The target is a type 11 methyltransferase from Bifidobacterium pseudolongum, possibly a single domain of it.

Target sequence: MGKDKQTLLLETLRVLKKGGTFAIHDIMSKARYGDMNAFVSKLKAMGYEDVQLIDTTDGKFMSRKEAVLLGLCGSTLLIGKK

Starting antibody Fv, numbered sequentially along its heavy (H:) and light (L:) chains, with target residues left unprefixed: VH: QVQLQESGPGLVKPSETLSLTCTVSGGSILSSSYAWGWIRQPPGKGLEWIGSIYIGGVTYYNPSLKSRVTISVDTSKNQFSLKMNSMTAADTAVYYCARIKLADIGGIMTIEQGAIDYWGQGTLVTVSS VL: QSALTQPPSVSGAPGQRVAISCTGSSAVNFDDFDVHWYQQLPRTAPKLLIYGNDKRPSGVPDRFSGSQSGTSASLVITGLQPEDEADYFCQSYDGSLRARVFGTGTKVTVL

In silico complex, binder last:
Amino acid sequence: MGKDKQTLLLETLRVLKKGGTFAIHDIMSKARYGDMNAFVSKLKAMGYEDVQLIDTTDGKFMSRKEAVLLGLCGSTLLIGKK
Amino acid sequence: QVQLQESGPGLVKPSETLSLTCTVSGGSILSSSYAWGWIRQPPGKGLEWIGSIYIGGVTYYNPSLKSRVTISVDTSKNQFSLKMNSMTAADTAVYYCARIKLADIGGIMTIEQGAIDYWGQGTLVTVSS
Amino acid sequence: QSALTQPPSVSGAPGQRVAISCTGSSAVNFDDFDVHWYQQLPRTAPKLLIYGNDKRPSGVPDRFSGSQSGTSASLVITGLQPEDEADYFCQSYDGSLRARVFGTGTKVTVL
């Protein structure tokens, strides 16, 4: 269930040293991760700063054509500050 | 084994723009485990971080240089680049490109506190008329 | 500005112990951000020596060790060898500036 990955992320984020930028890059489909837009809102409400989901296949770092060839479609960066 | 090689002009006129490129071989810049950075060292002096770039085009710059620095990637060539505007004599330095190994805690990367595990050989850039 | 402070030089005879301090301002907290150390031999690029406060990459001898507490960190070289004559830099992160910061550098001389 996608909530299992969100729960593991929350627990890992809780034990990180404060300060700096945390990042997770993965294929974040709803089936794998659940509703990640809602998760971003939850993180912001908990006090995490600058939380974003960034499509890493939009051409700035990896094109959609490269993503198809490499099997990385749906690759997303969750990034924020603790 | 990963290797980093700087290329670009060794001489830049005052007020002009420095352009440097770092070519990465033996590994891909398409990695969530690494960020890619630029550091400089004026002759006989210490090291200064210029900035770094991470996946998604996310950049981090030294605040003292941020207004005149751009770091970018060209994934098709496995390269990343530095552009620094408005060069002065104070910018004369050896410029290094670098790979930054991110700290991994439970699959979460901590970007700013990673160590530089590979450095390029460095290229001297002199700013002179 | 915002550099980590290191002694300009330290020296020791072969076989002796030397220590290099690295001190941050109040804005640099080594409890929150790791300290890394680099060795720079004359006319060469720096090389990673210690990462994550106290970890040695493969190929770095165990006579090099690192530690930290609060705003202070230390690199210790035991059994000093002639090839250890180099400049040494600490590096961490200033959370207030949001910038990677290097130490001022220490020249190690082997007598």

All structures and changes in binding described here are predicted, not measured.

## Step 1: H:L30I

H:Leu30, in CDR-H1, rests against the target's Phe61. Judged against the starting design, H:L30I confers improved predicted binding and is carried forward. Isoleucine keeps Phe61 and adds Met62, although H:Ile55 loses Leu77. Branching nearer the backbone probably suits this hydrophobic loop better.

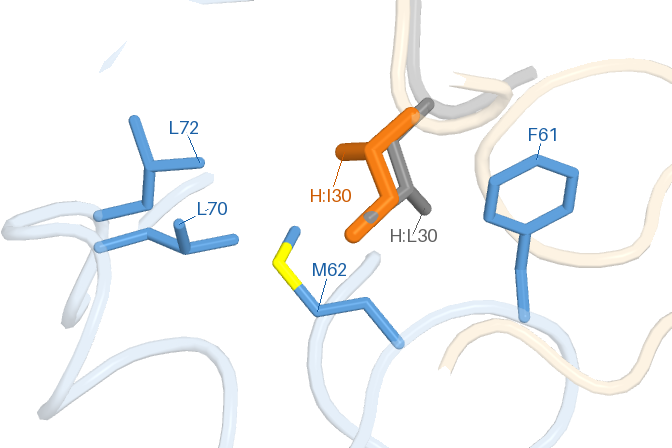
H:L30I beside Phe61, Met62, Leu70 and Leu72, with the old side chain gray, the new one orange and target residues blue. Throughout, dashed lines are the polar contacts of just the one model drawn; the discussion ignores those that don't recur across predictions.

## Step 2: H:E112L

H:Glu112, in CDR-H3, lies against Gly20 and Thr21 and hydrogen-bonds to both the backbone and side chain of Thr21. Swapped into the best design so far, H:E112L severely impairs predicted binding. The complex can no longer be modelled reliably. Leucine's side chain cannot form hydrogen bonds, so the likely cause is the loss of a polar anchor on this strand.

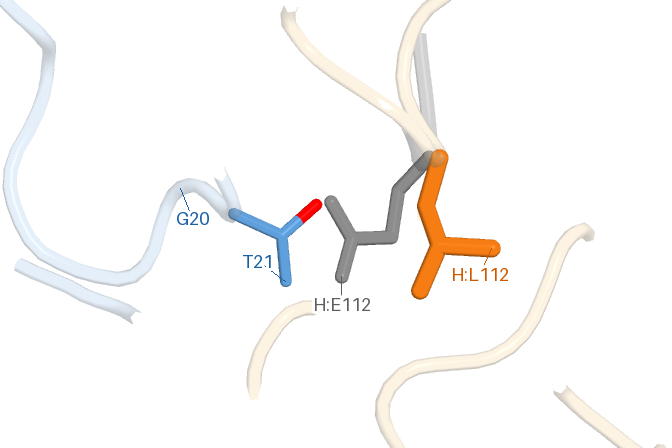
H:E112L with Gly20 and Thr21.

## Step 3: H:Q113T

The next CDR-H3 residue, H:Gln113, only grazes Lys17. With H:Q113T, predicted binding weakens. Threonine makes no lasting contact with the target. So faint a lost contact explains little, and the shorter, branched side chain may instead disturb the loop beside H:Glu112.

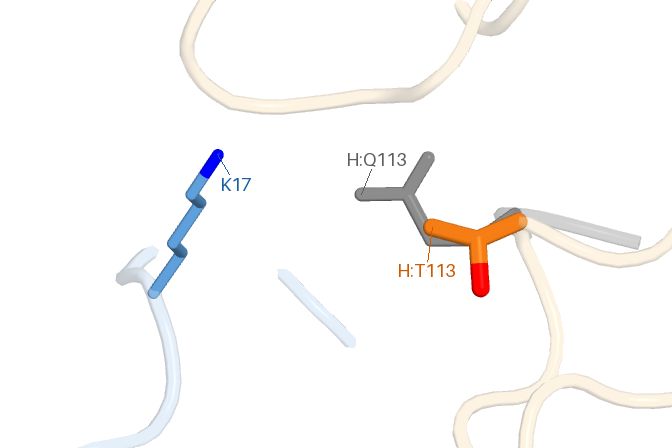
H:Q113T near Lys17.

## Step 4: H:T110D and H:A115S

Within CDR-H3, H:Thr110 leans on Leu16, while H:Ala115 has no stable target contact. Carrying H:T110D and H:A115S, the modelled complex appears more stable than the best design so far, and both edits are kept. The aspartate merely brushes Leu16, Gly20 and Thr21, and the serine stays clear of the target. Elsewhere, H:Ile30 gains Leu70, H:Ile55 regains Leu77 and H:Val58 meets Ile79. The Fv may be seated better overall, but neither edit can be credited alone.

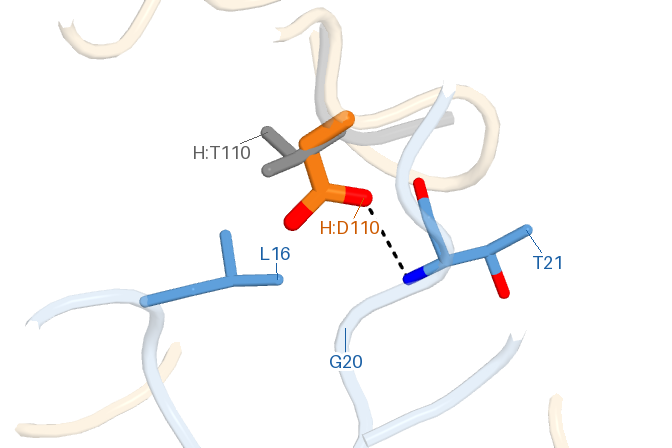
H:T110D with Leu16, Gly20 and Thr21.

## Step 5: H:Y60F

H:Tyr60, in CDR-H2, sits against Thr21. After H:Y60F, the predicted affinity is higher, and the edit joins the best design so far. Phenylalanine makes the same contact, so the contacts do not explain the gain. The ring seems sufficient, and removing the hydroxyl may spare the cost of partly burying a polar group.

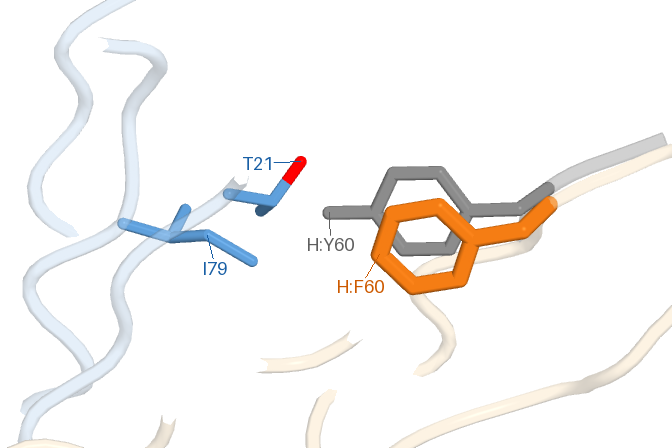
H:Y60F with Thr21 and Ile79.

## Step 6: H:Q113T

This edit returns on the updated design, where H:Gln113 still just reaches Lys17. Judged against the best design so far, H:Q113T confers diminished predicted binding. Threonine again has no partner. H:Ile111 picks up Ala23 and Ile79, but H:Met109 loses its packing on Ala23, H:Glu112 on Gly20 and H:Ile55 on Leu77. These shifts suggest that glutamine helps position CDR-H3.

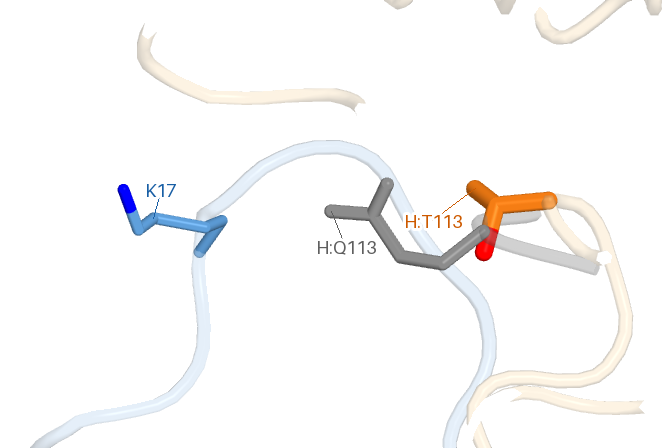
H:Q113T on the updated design, near Lys17.

## Step 7: H:D104E

H:Asp104 is a CDR-H3 residue with no consistent target contact. Swapped in, H:D104E does not appreciably alter predicted binding and is not adopted. Glutamate finds no partner either, and preserving the charge away from the interface plausibly changes little.

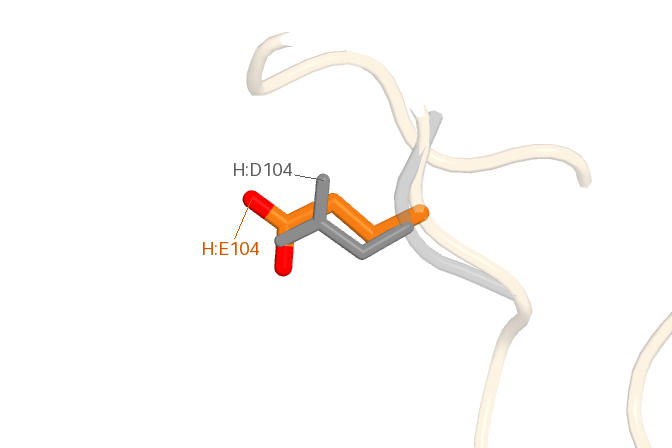
H:D104E, with no target residue close enough to draw.

## Step 8: H:M109Y and L:D34P

H:Met109, in CDR-H3, packs against Ala23 and shares a backbone hydrogen bond with it. L:Asp34, in CDR-L1, has no persistent contact at this stage. With H:M109Y and L:D34P, predicted binding holds about steady, and neither is retained. Tyrosine keeps the backbone bond but not the packing, and proline makes no contact. At Lys17, a salt bridge from L:Asp32 replaces a backbone hydrogen bond from L:Asp31. Backbone pairing may be what matters most at H:109, though the edits could offset each other.

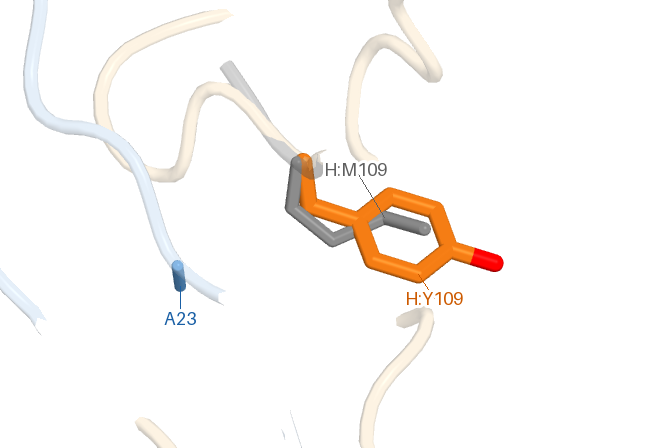
H:M109Y with Ala23.

## Step 9: H:S33D and H:A103E

Neither H:Ser33 in CDR-H1 nor H:Ala103 in CDR-H3 engages the target. Carrying H:S33D and H:A103E, the modelled complex appears less stable than the best design so far. Neither acid finds a target partner. H:Ser32 trades packing on His25 for a hydrogen bond, while H:Tyr54 loses Ala23 and H:Ile55 loses Leu77. One or both charges may unsettle the neighbouring loops.

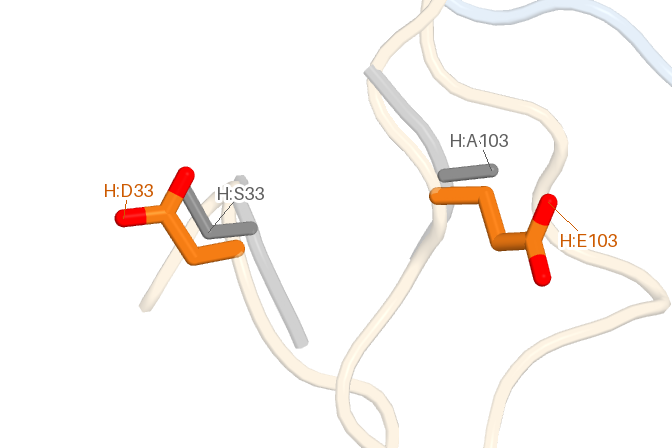
H:S33D and H:A103E, with no target residue close enough to draw.

## Step 10: H:G56E

H:Gly56, in CDR-H2, lightly touches Ile54, Thr56 and Phe61. After H:G56E, the predicted affinity is much lower. Glutamate only skims Lys60, H:Ile30 loses Met62 and Glu66, and H:Ile55 loses His25. Glycine probably allows a close approach or a backbone turn that a long, charged residue cannot.

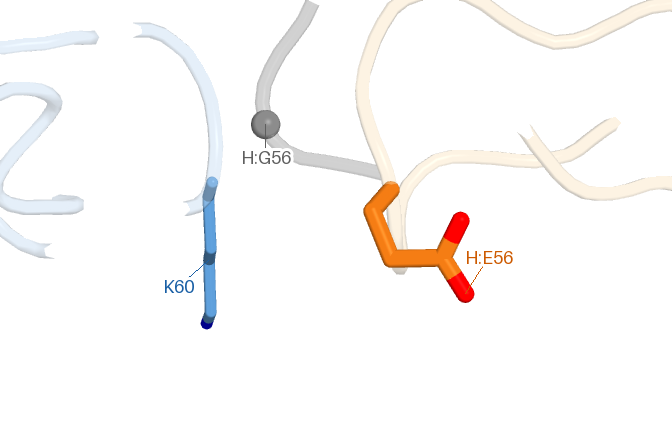
H:G56E near Lys60, with the old binder laid onto the new pose.

## Step 11: H:I108Q

H:Ile108, in CDR-H3, nestles among Leu9, Thr12 and Leu13 of a helix and Phe22 and Ile24 of a strand. Judged against the best design so far, H:I108Q confers greatly diminished predicted binding. No dependable pose emerges. Glutamine would put a polar amide into a largely hydrophobic pocket, probably removing a principal anchor.

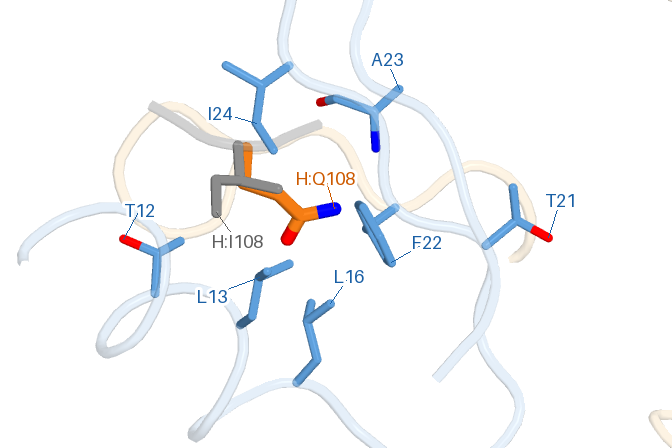
H:I108Q with Thr12, Leu13, Leu16, Phe22 and Ile24.

## Step 12: H:S33D and H:Q113T

H:Ser33 has no regular target contact, and H:Gln113 grazes Lys17. Swapped in together, H:S33D and H:Q113T sharply impair predicted binding. Neither new side chain holds on to the target. Despite new hydrogen bonds elsewhere, CDR-H2 loses packing on Ala23, Leu77 and Ile79. H:Q113T is already unfavorable alone, and the larger drop suggests that the aspartate adds to the disturbance.

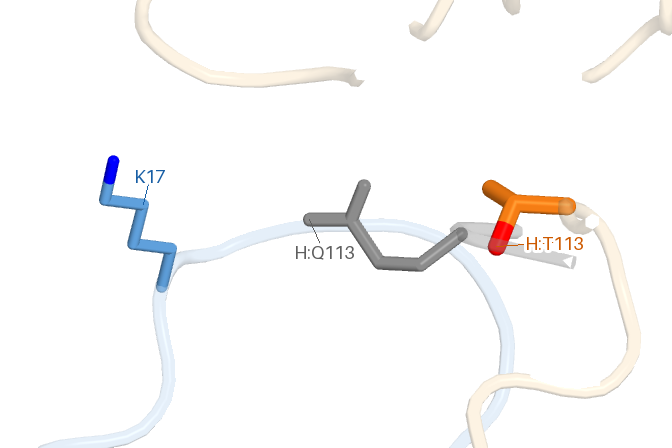
H:Q113T, from the paired edit, near Lys17.

## Step 13: H:I30S and H:I55L

H:Ile30 now contacts Phe61, Met62, Glu66 and Leu70, while H:Ile55, in CDR-H2, contacts His25, Phe61 and Leu77. With H:I30S and H:I55L, predicted binding weakens greatly. Serine offers only a hydrogen bond to the Phe61 backbone, and leucine packs on His25 and Thr56. In the framework, H:Val73 loses Phe61, and H:Thr75 and H:Ser76 lose their hydrogen bonds to Glu66. The hydrophobic cluster around Phe61 seems to come apart, though each edit's share is unknown.

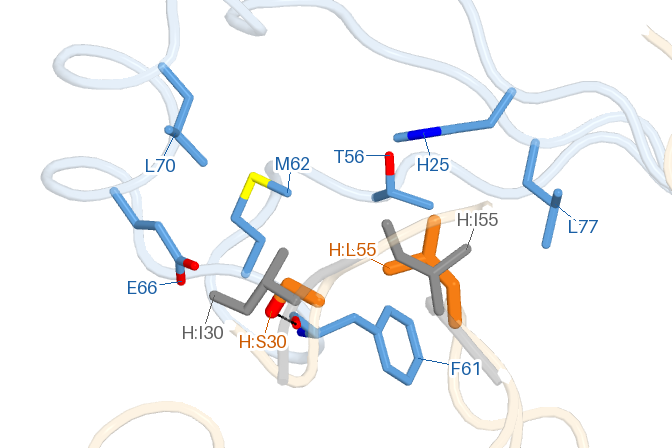
H:I30S and H:I55L with His25, Thr56, Phe61, Met62, Glu66, Leu70 and Leu77.

## Step 14: H:I105W and L:R98S

H:Ile105, in CDR-H3, rests on Leu16, and L:Arg98, in CDR-L3, lies near the similarly charged Lys81. Carrying H:I105W and L:R98S, the modelled complex appears less stable than the best design so far. Tryptophan still packs only on Leu16, and serine scarcely reaches Lys81. Any relief of repulsion may be outweighed by the bulky ring or by another role of the arginine, and the contacts do not settle which.

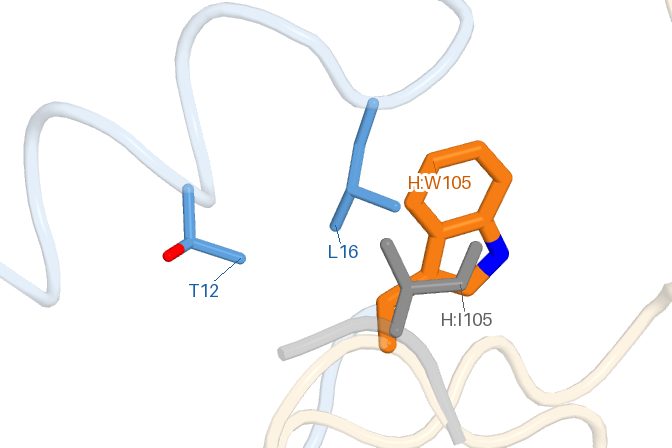
H:I105W with Thr12 and Leu16.

## Step 15: H:G57S

H:Gly57, in CDR-H2, is in faint contact with Phe61. After H:G57S, the predicted affinity is lower. Serine packs on Lys60 and H:Ile55 gains Thr56, but H:Ile30 loses Met62, Glu66 and Leu70. Even a small side chain here appears to shift the Fv, costing more than the new contacts supply.

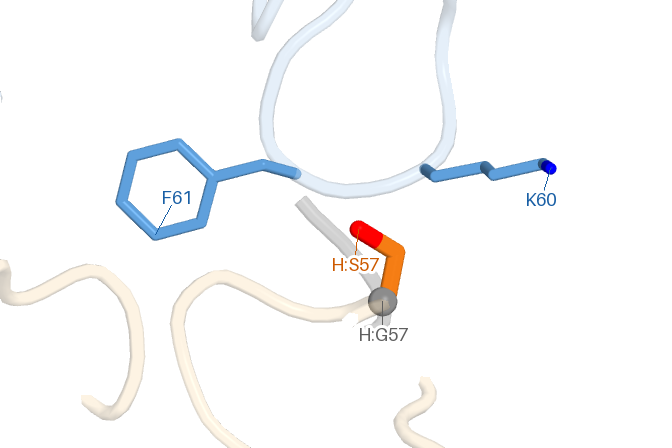
H:G57S with Lys60 and Phe61.

## Step 16: L:D32E

L:Asp32, in CDR-L1, makes only glancing contact with Lys17. Judged against the best design so far, L:D32E confers essentially no change in predicted binding and is set aside. Glutamate touches Lys17 just as lightly, suggesting that extra reach alone secures no salt bridge here.

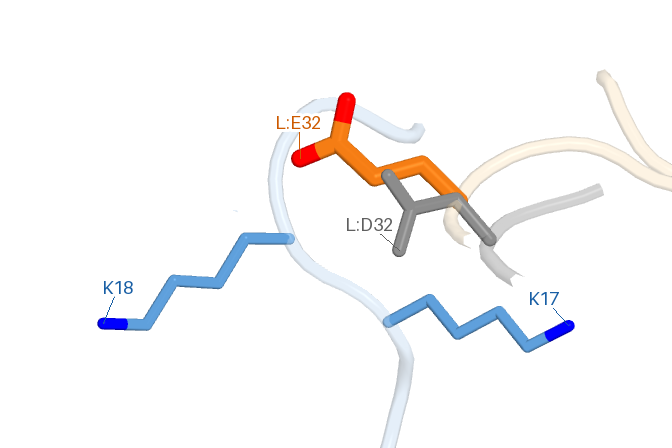
L:D32E with Lys17 and Lys18.

## Step 17: H:I55W

H:Ile55 sits among His25, Phe61 and Leu77. Swapped in, H:I55W strongly impairs predicted binding. Tryptophan keeps those neighbours, adds Thr56, Met62 and Leu72, and hydrogen-bonds to His25 and Thr56. However, H:Ile30 loses Phe61, Met62 and Glu66. The large ring apparently displaces H:Ile30, so richer contacts at one position come at the expense of the overall fit.

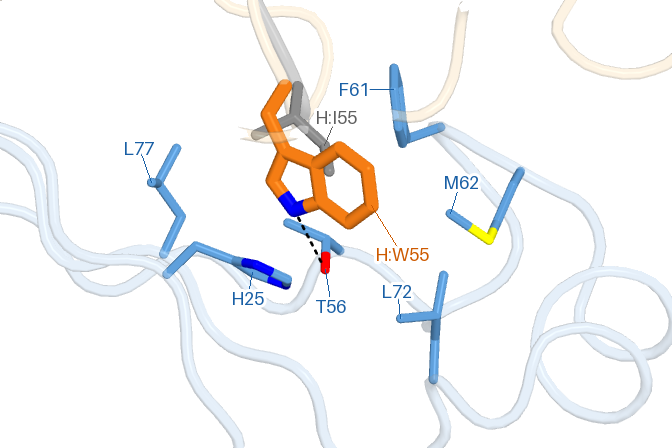
H:I55W with His25, Thr56, Phe61, Met62, Leu72 and Leu77.

## Step 18: H:I30L

This edit restores the original leucine where H:Ile30 contacts Phe61, Met62, Glu66 and Leu70. With H:I30L, predicted binding weakens. Leucine retains Phe61 and Met62 but misses the helix residues Glu66 and Leu70. Together with step 1, this points to side-chain shape mattering alongside hydrophobicity.

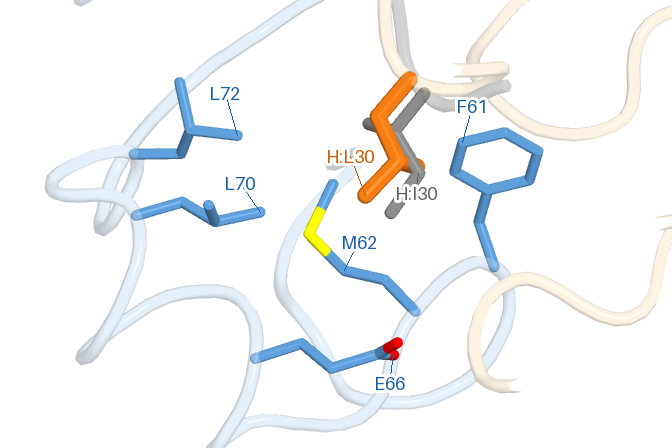
H:I30L with Phe61, Met62, Glu66, Leu70 and Leu72.

## The resulting design

The best design overall is that of step 5, carrying H:L30I, H:Y60F, H:T110D and H:A115S. It is predicted to bind far better than the starting Fv, with a confidently modelled interface.

Final sequence: VH: QVQLQESGPGLVKPSETLSLTCTVSGGSIISSSYAWGWIRQPPGKGLEWIGSIYIGGVTFYNPSLKSRVTISVDTSKNQFSLKMNSMTAADTAVYYCARIKLADIGGIMDIEQGSIDYWGQGTLVTVSS VL: QSALTQPPSVSGAPGQRVAISCTGSSAVNFDDFDVHWYQQLPRTAPKLLIYGNDKRPSGVPDRFSGSQSGTSASLVITGLQPEDEADYFCQSYDGSLRARVFGTGTKVTVL

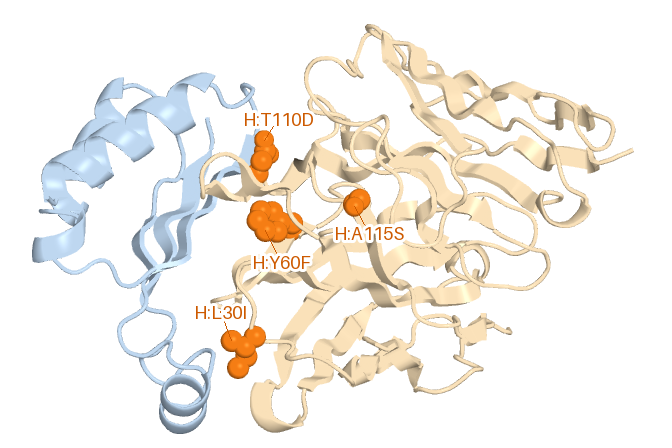
The final complex, with the target pale blue, the binder pale orange and side chains that differ from the start as orange spheres.

## What the target wants from a binder

The predictions favor a heavy chain that grips two regions. At the first, CDR-H3 places hydrophobic H:Ile108 in the pocket between helix and strand, pairs the backbones of H:109 and H:111 with Ala23 and Thr21, and hydrogen-bonds to Thr21 through H:Glu112. Phenylalanine is preferred to tyrosine at H:60, also beside Thr21, and H:Gln113 appears to provide indirect support.

At the second, around Phe61, the predictions favor isoleucine at H:30 and H:55 and glycine at H:56 and H:57. Framework residues H:Val73, H:Thr75 and H:Ser76 add packing on Phe61 and hydrogen bonds to Glu66, while H:Tyr54 and H:Val58 cover the adjoining strands.

The predictions disfavor a polar residue at H:108, a nonpolar one at H:112, threonine at H:113, extra bulk at H:55 to H:57, and the tested combinations that put aspartate at H:33. Exchanging one acid for another at H:104 or L:32 makes little difference. New contacts are expected to help only when the existing anchors stay in place.